Interviewer: What surface of the target does the binder cover?

Designer: A largely helical face of an excisionase family DNA binding protein from Pseudonocardiaceae, where hydrophobic side chains lie among charged ones. The binder is a nanobody that meets it with all three CDR loops and some framework. Every structure and outcome here is a model prediction, not an experimental finding.

Interviewer: The target sequence is: MSLEVLNNSIRDDRVEPEDEPCRTDLPRPIVLTVKEACQVLRISRWTLYDLIRARAIETITIGRSRRIPVSSVSKYIERRLAEDLQ

The starting nanobody is: QVQLVESGGGLVQTGGSLRLSCAASGRTSSINVMGWFRQAPGKEREFVSSIAVAAGYPFYANSVKGRFTISRDNAKNTVYLQMNSLKAEDTAVYYCAALRLSRGSGGVLEYEVYWGQGTQVTVSS

Predicted structure:
């Protein structure tokens, strides 16, 4: 019964037509793509995946895609800054 | 080396506004994040806000969301914290911080953190 019929219907018209940067107001995204997270932190994908593997940045899965919650990026920044209070 | 200098603190009444500035000098071209922490007497230093410098992407502590706005002047290596609707509990020394991420020759991720000397904000009830 329960096959993945729902998985086949997701590719169309849900993709926004252009890849514009995040706007300042509403709606501000609460999750980022891998590309967006790299742009935000100005790091390579290599560095981002190192941080993910080390569990320094938590991620989630939405559908079949990895996403990086903005809160995870914020917590990483806070942790790094707080650890250097010496 | 990076030097950070805060300014704009002062005395303000509850409900008032202040704008803090943090000017960065020295090796500033590779700073990834700048931000603000604060420390009230007898308390630990706590995160307030940060901005991912290249993208201009801001982050906020829950206690200041909707009241504080962080921004960056691309030309001056300066970040600003606009503080509105100030409350007595916002009274603290506000410290600017900067974070640089890099890789050494062996590919090991390294990071450096820099702090300013702080600027006093006092909110009178």
């Amino acid at each position: 019964m329960s096959l993945e019929v729902l998985n086949n219907s997701i590719r169309d018209d849900r993709v926004e037509p252009e890849d514009e940067p995040c706007r300042t107001d509403l709606p501000r995204p609460i999750v980022l793509t891998v590309k967006e997270a790299c742009q935000v932190l100005r790091i390579s994908r290599w560095t981002l995946y190192d941080l993910i593997r080390a569990r320094a940045i938590e991620t989630i899965t939405i559908g079949r895609s990895r996403r990086i919650p903005v809160s995870s990026v914020s917590k990483y920044i806070e942790r790094r800054l707080a650890e250097d209070l010496q | 080396q990076v030097q950070l200098v805060e300014s704009g603190g002062g005395l303000v009444q509850t409900g008032g506004s202040l704008r803090l500035s943090c000017a960065a000098s020295g090796r500033t071209s590779s700073i990834n994040v700048m931000g603000w922490f604060r420390q009230a007497p007898g308390k630990e230093r706590e995160f307030v806000s940060s901005i991912a410098v290249a993208a201009g992407y801001p982050f906020y502590a829950n206690s200041v969301k909707g009241r504080f706005t962080i921004s960056r002047d691309n030309a001056k290596n300066t970040v600003y914290l606009q503080m509105n609707s100030l409350k007595a509990e916002d009274t603290a020394v506000y410290y600017c911080a900067a974070l640089r991420l890099s890789r050494g020759s062996g590919g090991v991720l390294e990071y450096e953190v820099y702090w300013g000397q702080g600027t006093q904000v006092t909110v009178s009830s």

Numbering runs sequentially along each chain, with no antibody scheme. The best design so far is the parent, and mutations are always in the binder. Take Y111H in CDR3, where the tyrosine rests against the target's R80 and hydrogen-bonds to it. True or false: the variant is predicted to bind less tightly than the parent.

Designer: False; it is predicted to bind far more tightly, and becomes the parent. Histidine still lies against R80, without that hydrogen bond. The smaller ring may fit more easily, but the contacts don't explain such a gain.

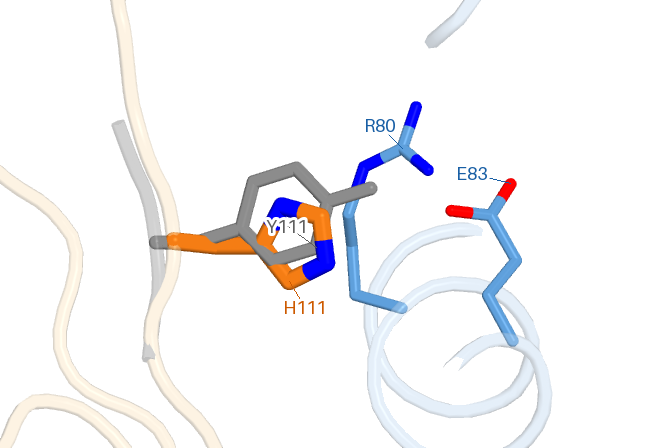
Y111H beside the target's R80 and E83, with the old side chain gray, the new one orange and target residues blue. Throughout, dashed lines are the polar contacts of just the one model drawn; the text counts only contacts that most of the models share.

Interviewer: In CDR1, N32 hydrogen-bonds to the target's backbone at L41 and R42; in CDR2, A52 touches its V40. Do N32R and A52F together favour or disfavour predicted binding?

Designer: They strongly disfavour it. The model cannot place this variant reliably, so its contacts are unknown. Either larger side chain might crowd the interface.

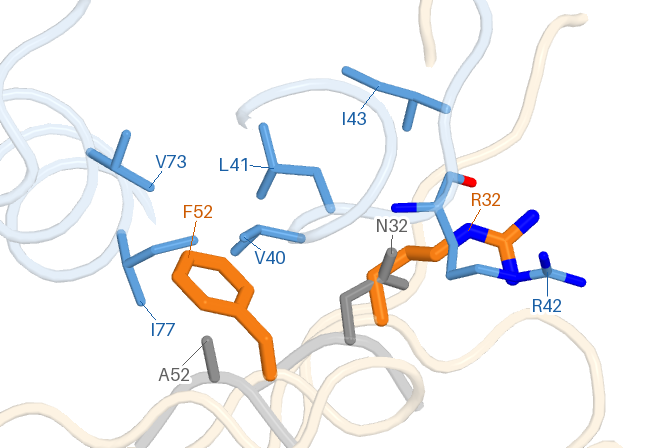
N32R and A52F, with the target's V40, L41 and R42.

Interviewer: In CDR2, S50 grazes the target's I77 and A55 contacts its V40. Do S50T and A55V hurt predicted binding?

Designer: No, they help, and both carry forward. T50 settles against I77, while V55 reaches Q39 as well as V40. A little extra carbon probably fills space around the hydrophobic residues, though neither mutation can be credited separately.

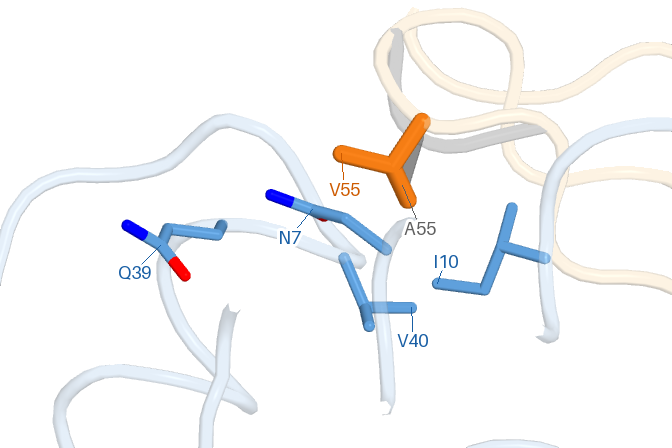
A55V near the target's Q39 and V40, with the old binder laid onto the new pose.

Interviewer: A97, in CDR3, only brushes the target's L81. Is it true that A97V leaves predicted binding unaffected?

Designer: Yes, essentially, so the parent stays. Valine makes fuller contact with L81, but that evidently adds too little by itself.

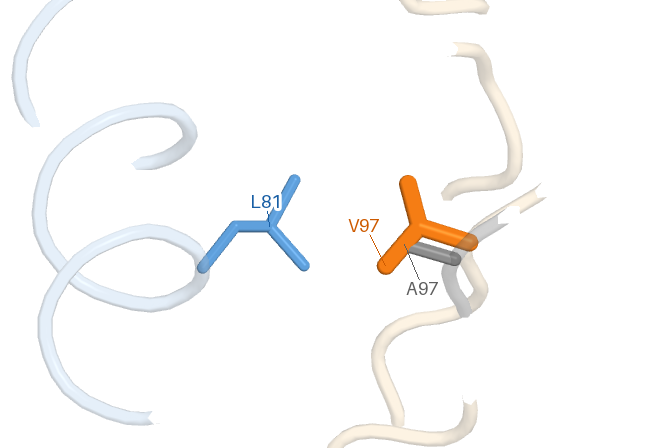
A97V with the target's L81.

Interviewer: Consider A97V again, with Y57M in CDR2, where tyrosine touches the target's I10, V40 and V70. Does the pair raise, lower or preserve predicted binding?

Designer: It raises it, and both enter the parent. V97 meets L81 as before, and M57 lies against V40. Since A97V alone is neutral, the gain points to Y57M, possibly in concert with it. Flexible methionine may suit this patch better than a rigid ring.

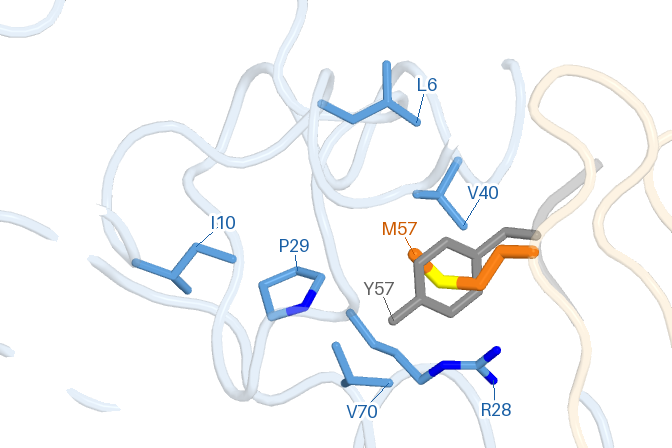
Y57M among the target's I10, V40 and V70.

Interviewer: Next, A52G and F59V in CDR2. The alanine contacts the target's V40, the phenylalanine its S74 and I77. True or false: predicted binding is weaker than the parent's.

Designer: True, much weaker. G52 scarcely reaches V40, and V59 keeps S74 but loses I77. The binder's N32 and M57 gain contacts with R42 and V73, but these apparently cannot replace the lost hydrophobic packing.

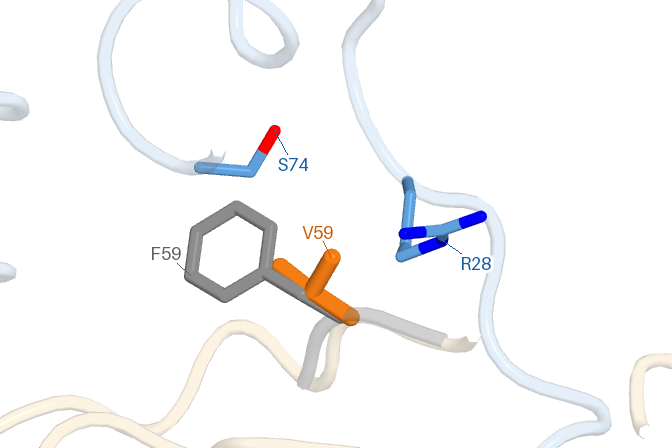
F59V with the target's R28 and S74, the old binder laid onto the new pose.

Interviewer: L109, in CDR3, sits against the target's T47 and L51. Comment on whether L109W favours or disfavours predicted binding.

Designer: It strongly disfavours it. Tryptophan only skims L51, Y76 and R80, and the binder's R103 loses its packing and hydrogen bond with T47. The ring probably fits poorly and unsettles the loop.

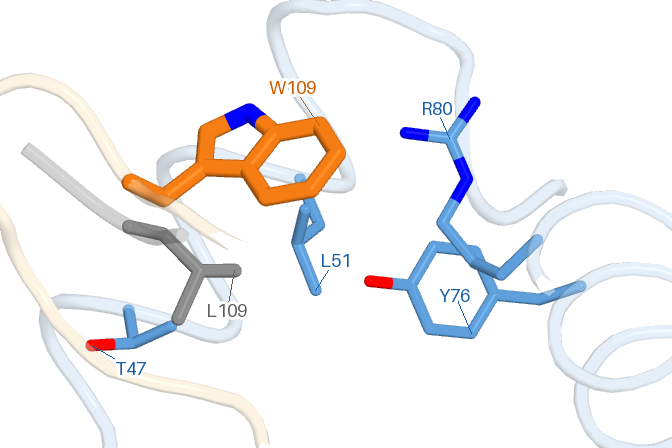
L109W with the target's T47, L51, Y76 and R80.

Interviewer: R103, in CDR3, lies along the target's W46 and T47, hydrogen-bonds to T47 and forms a salt bridge with D50. H111 contacts its R80. Do R103E and H111F hurt predicted binding?

Designer: Yes, they do. E103 hydrogen-bonds to S44 and T47 but gives up the packing and salt bridge, while F111 stays against R80. Reversing the charge near D50 is a plausible cause, though H111F may contribute.

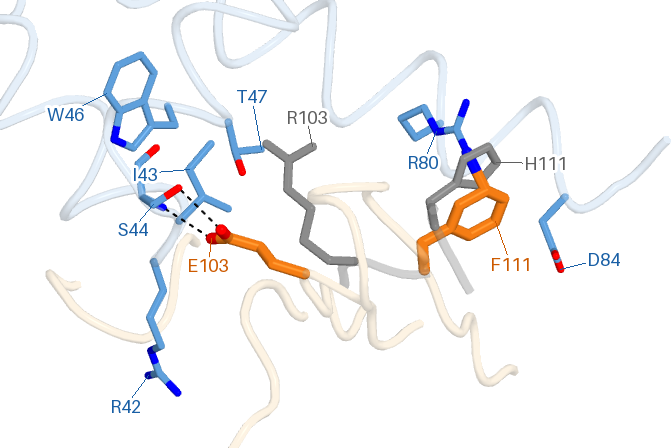
R103E and H111F, with the target's S44, W46, T47 and R80.

Interviewer: F59 covers the target's S74 and I77, and L99 in CDR3 touches its R80 and L81. Would F59S with L99F leave predicted binding unaffected?

Designer: No, it is predicted to drop sharply. S59 makes only faint contact with S74 and E78, while F99 adds Y76 to the leucine's partners. Uncovering I77 is probably costly, but the two effects aren't separated.

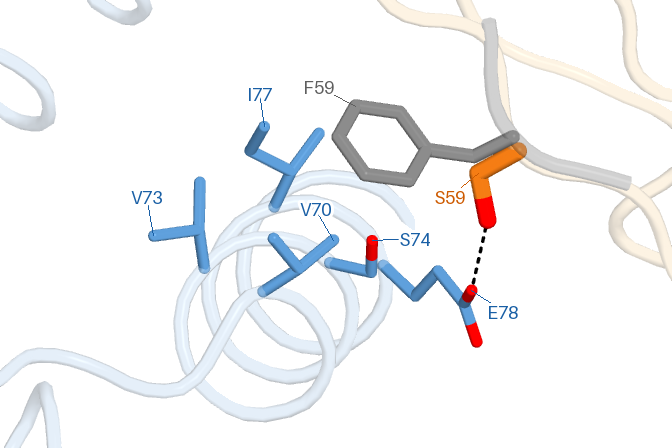
F59S with the target's S74, I77 and E78.

Interviewer: Consider P58D in CDR2, where proline just grazes the target's R28. Does it raise, lower or preserve predicted binding?

Designer: It preserves it, and is not kept. D58 gains a salt bridge and a backbone hydrogen bond with R28. The cost of shedding water from those charges may cancel the benefit.

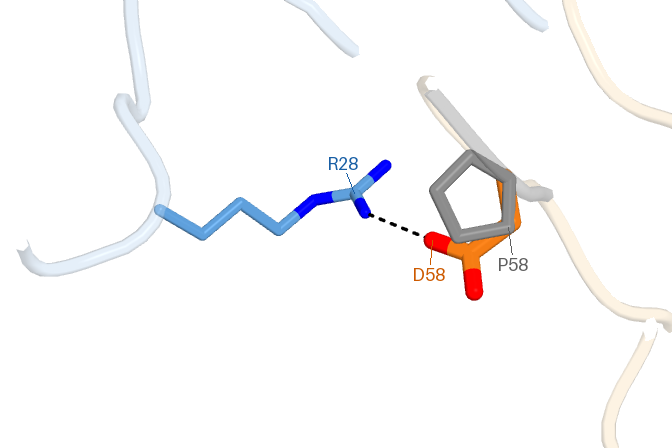
P58D with the target's R28.

Interviewer: N32 bonds to the target's backbone at L41 and R42, and L109 contacts its T47 and L51. True or false: N32L with L109A is predicted to bind less tightly.

Designer: True, by a wide margin. L32 touches R42 without the hydrogen bonds, and A109 makes no lasting contact. The binder also loses A52's contact with V40, L101's with I43 and R103's hydrogen bond to T47. Two anchors seem to go at once.

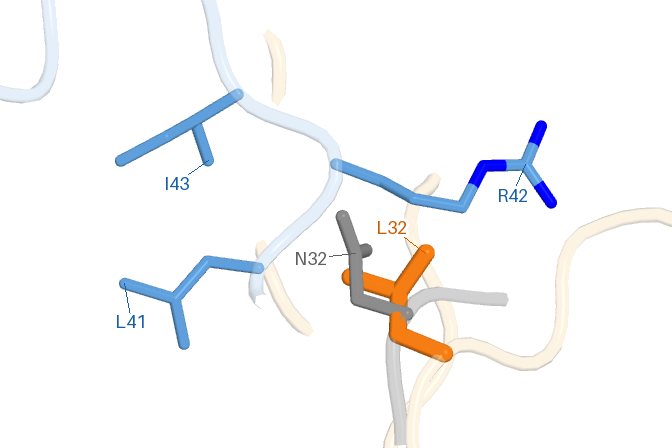
N32L with the target's L41, R42 and I43.

Interviewer: In CDR3, V97 meets the target's L81 and L101 its I43. Do V97Q and L101W favour or disfavour predicted binding?

Designer: They disfavour it heavily, and no trustworthy arrangement emerges. A polar amide beside L81 or a bulky ring beside I43 could be responsible, but that is conjecture.

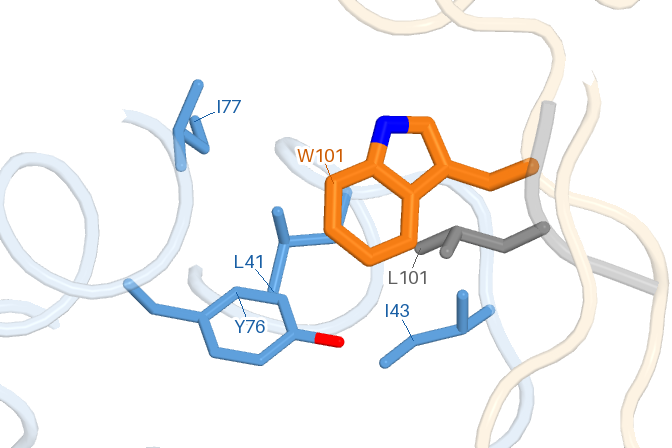
L101W with the target's L41, I43, Y76 and I77.

Interviewer: S29, in CDR1, makes a backbone hydrogen bond with the target's R42, and R103 engages its W46, T47 and D50. Do S29W and R103K hurt predicted binding?

Designer: No, it is essentially unchanged, and the parent stands. W29 keeps the backbone bond. K103 loses W46 but retains the T47 contacts and D50 salt bridge, suggesting that either positive side chain can serve.

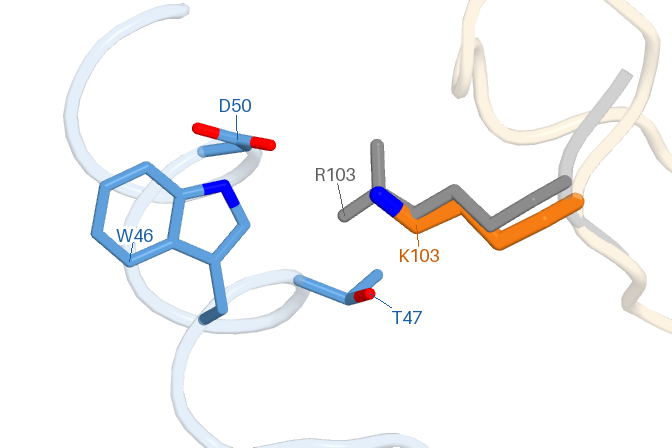
R103K with the target's W46, T47 and D50.

Interviewer: V97 touches the target's L81, and L99 its R80 and L81. Is it true that V97M with L99F leaves predicted binding unaffected?

Designer: No, it falls steeply. M97 keeps L81, and F99 trades it for Y76. The binder's L101 gains Y76 and H111 bonds to D84, but F47 loses E78, and T50 and F59 lose I77. The added bulk may shift the binder along that helix.

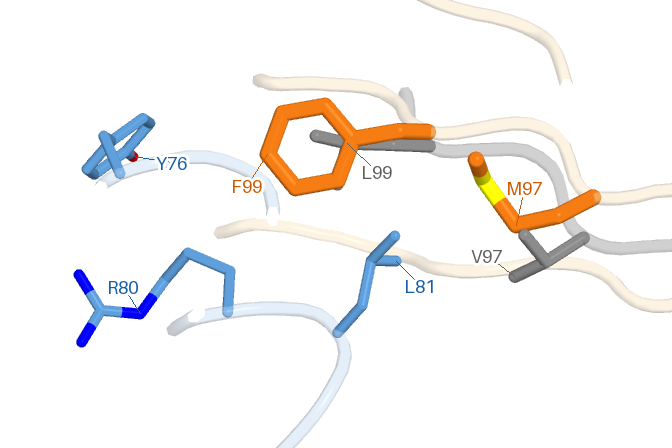
L99F and V97M, with the target's Y76, R80 and L81.

Interviewer: Consider A52P and M57P, replacing residues that both contact the target's V40. Do they raise, lower or preserve predicted binding?

Designer: They lower it. P52 still meets V40, but P57 leaves it and only brushes V70. Proline lacks methionine's reach, and two may strain CDR2.

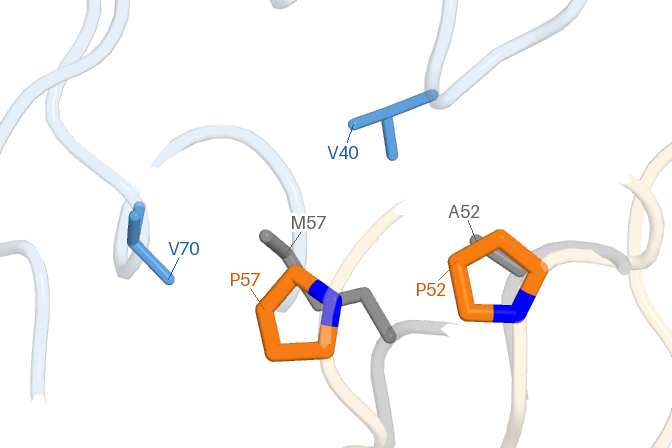
M57P and A52P, with the target's V40 and V70.

Interviewer: V55 contacts the target's Q39 and V40, and V113 in CDR3 its L81 and D84. True or false: V55T with V113T is predicted to bind less tightly.

Designer: False; predicted binding is roughly equal, so neither is kept. Threonine resembles valine in shape and preserves the packing at both sites. T113 adds hydrogen bonds to D84 while the binder's W115 loses one, perhaps an even trade.

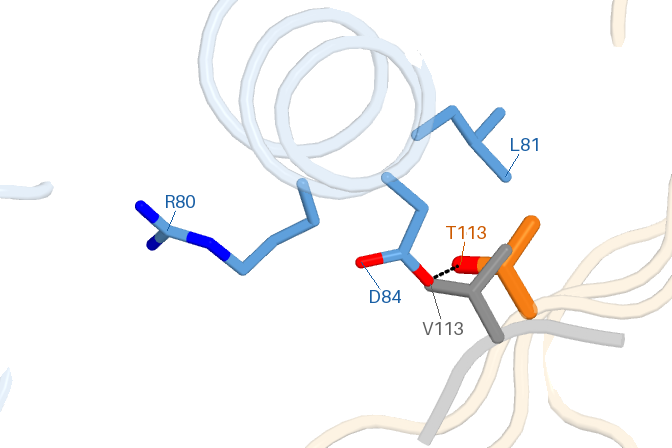
V113T with the target's R80, L81 and D84.

Interviewer: S30, in CDR1, lightly touches the target's R42, as P58 does its R28. Comment on whether S30D with P58W favours or disfavours predicted binding.

Designer: It disfavours it. D30 remains marginal to R42, while W58 lies against R28 and makes a backbone hydrogen bond with it. These contacts don't account for the decline.

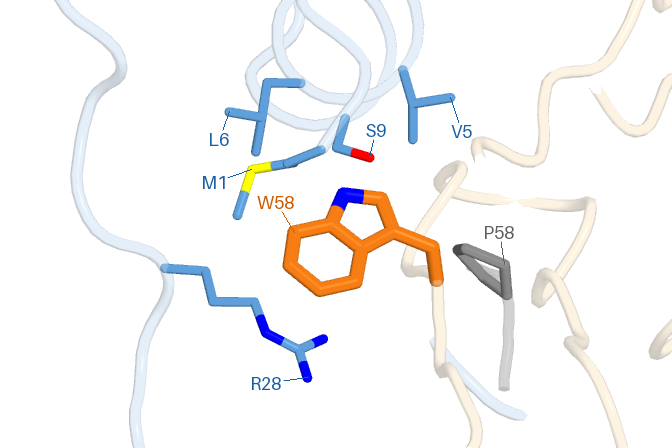
P58W with the target's L6, S9 and R28.

Interviewer: Now P58D, by the target's R28, is paired with G104D in CDR3, where glycine has no persistent contact. Does that hurt predicted binding?

Designer: No, it helps, and both join the parent. D58 makes the same bonds with R28, while D104 has no regular partner. The binder's H111 gains Y76, as L101 loosens from I43 and R103 loses its packing against T47. P58D alone is neutral, so G104D appears to matter, perhaps by reshaping the loop.

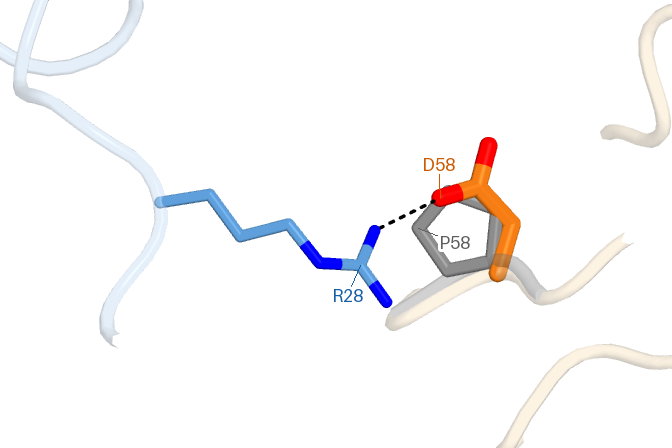
P58D beside the target's R28.

Interviewer: L101 now skims the target's I43, T47, L51 and Y76, while L109 sits against T47 and L51. Would L101F with L109Y leave predicted binding unaffected?

Designer: No, the predicted drop is large. F101 contacts I43 and Y76, and Y109 keeps the leucine's partners and hydrogen-bonds to Y76. The binder's V55 and L99 gain Q39 and L81, but H111 loses its packing and hydrogen bond with Y76, and F37 loses A82. The new rings may displace the histidine.

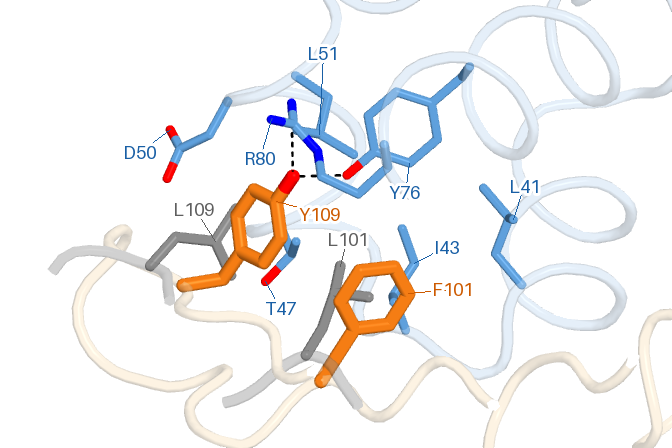
L109Y and L101F, with the target's I43, T47, L51 and Y76.

Interviewer: Which design comes out best?

Designer: The one carrying S50T, A55V, Y57M, P58D, A97V, G104D and Y111H. It is predicted to bind far better than the start, with a confidently modelled interface.

Its sequence is: QVQLVESGGGLVQTGGSLRLSCAASGRTSSINVMGWFRQAPGKEREFVSTIAVAVGMDFYANSVKGRFTISRDNAKNTVYLQMNSLKAEDTAVYYCVALRLSRDSGGVLEHEVYWGQGTQVTVSS

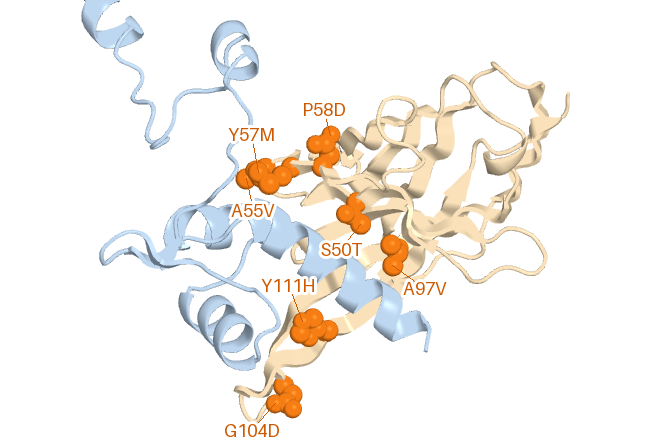
The final complex, with the target pale blue, the binder pale orange and side chains that differ from the start as orange spheres.

Interviewer: What does this target want from a binder?

Designer: The predictions favour closely fitted cover for its V40, I77 and L81: on the binder, small A52, modest side chains at 50, 55 and 97, flexible M57 and aromatic F59. Framework residues F37, R45 and W115 cover the target's L85.

They also favour binder N32 against the target's backbone, a positive charge at 103 for D50, leucine at 109 against T47 and L51, and histidine at 111 beside Y76 and R80. Aspartates at 58 and 104 help as a pair.

They argue against aromatic residues at binder positions 99, 101 and 109, shrinking F59, replacing N32, reversing the charge at 103 and putting prolines at 52 and 57. Of these, only L109W appears alone, so the other warnings are less certain.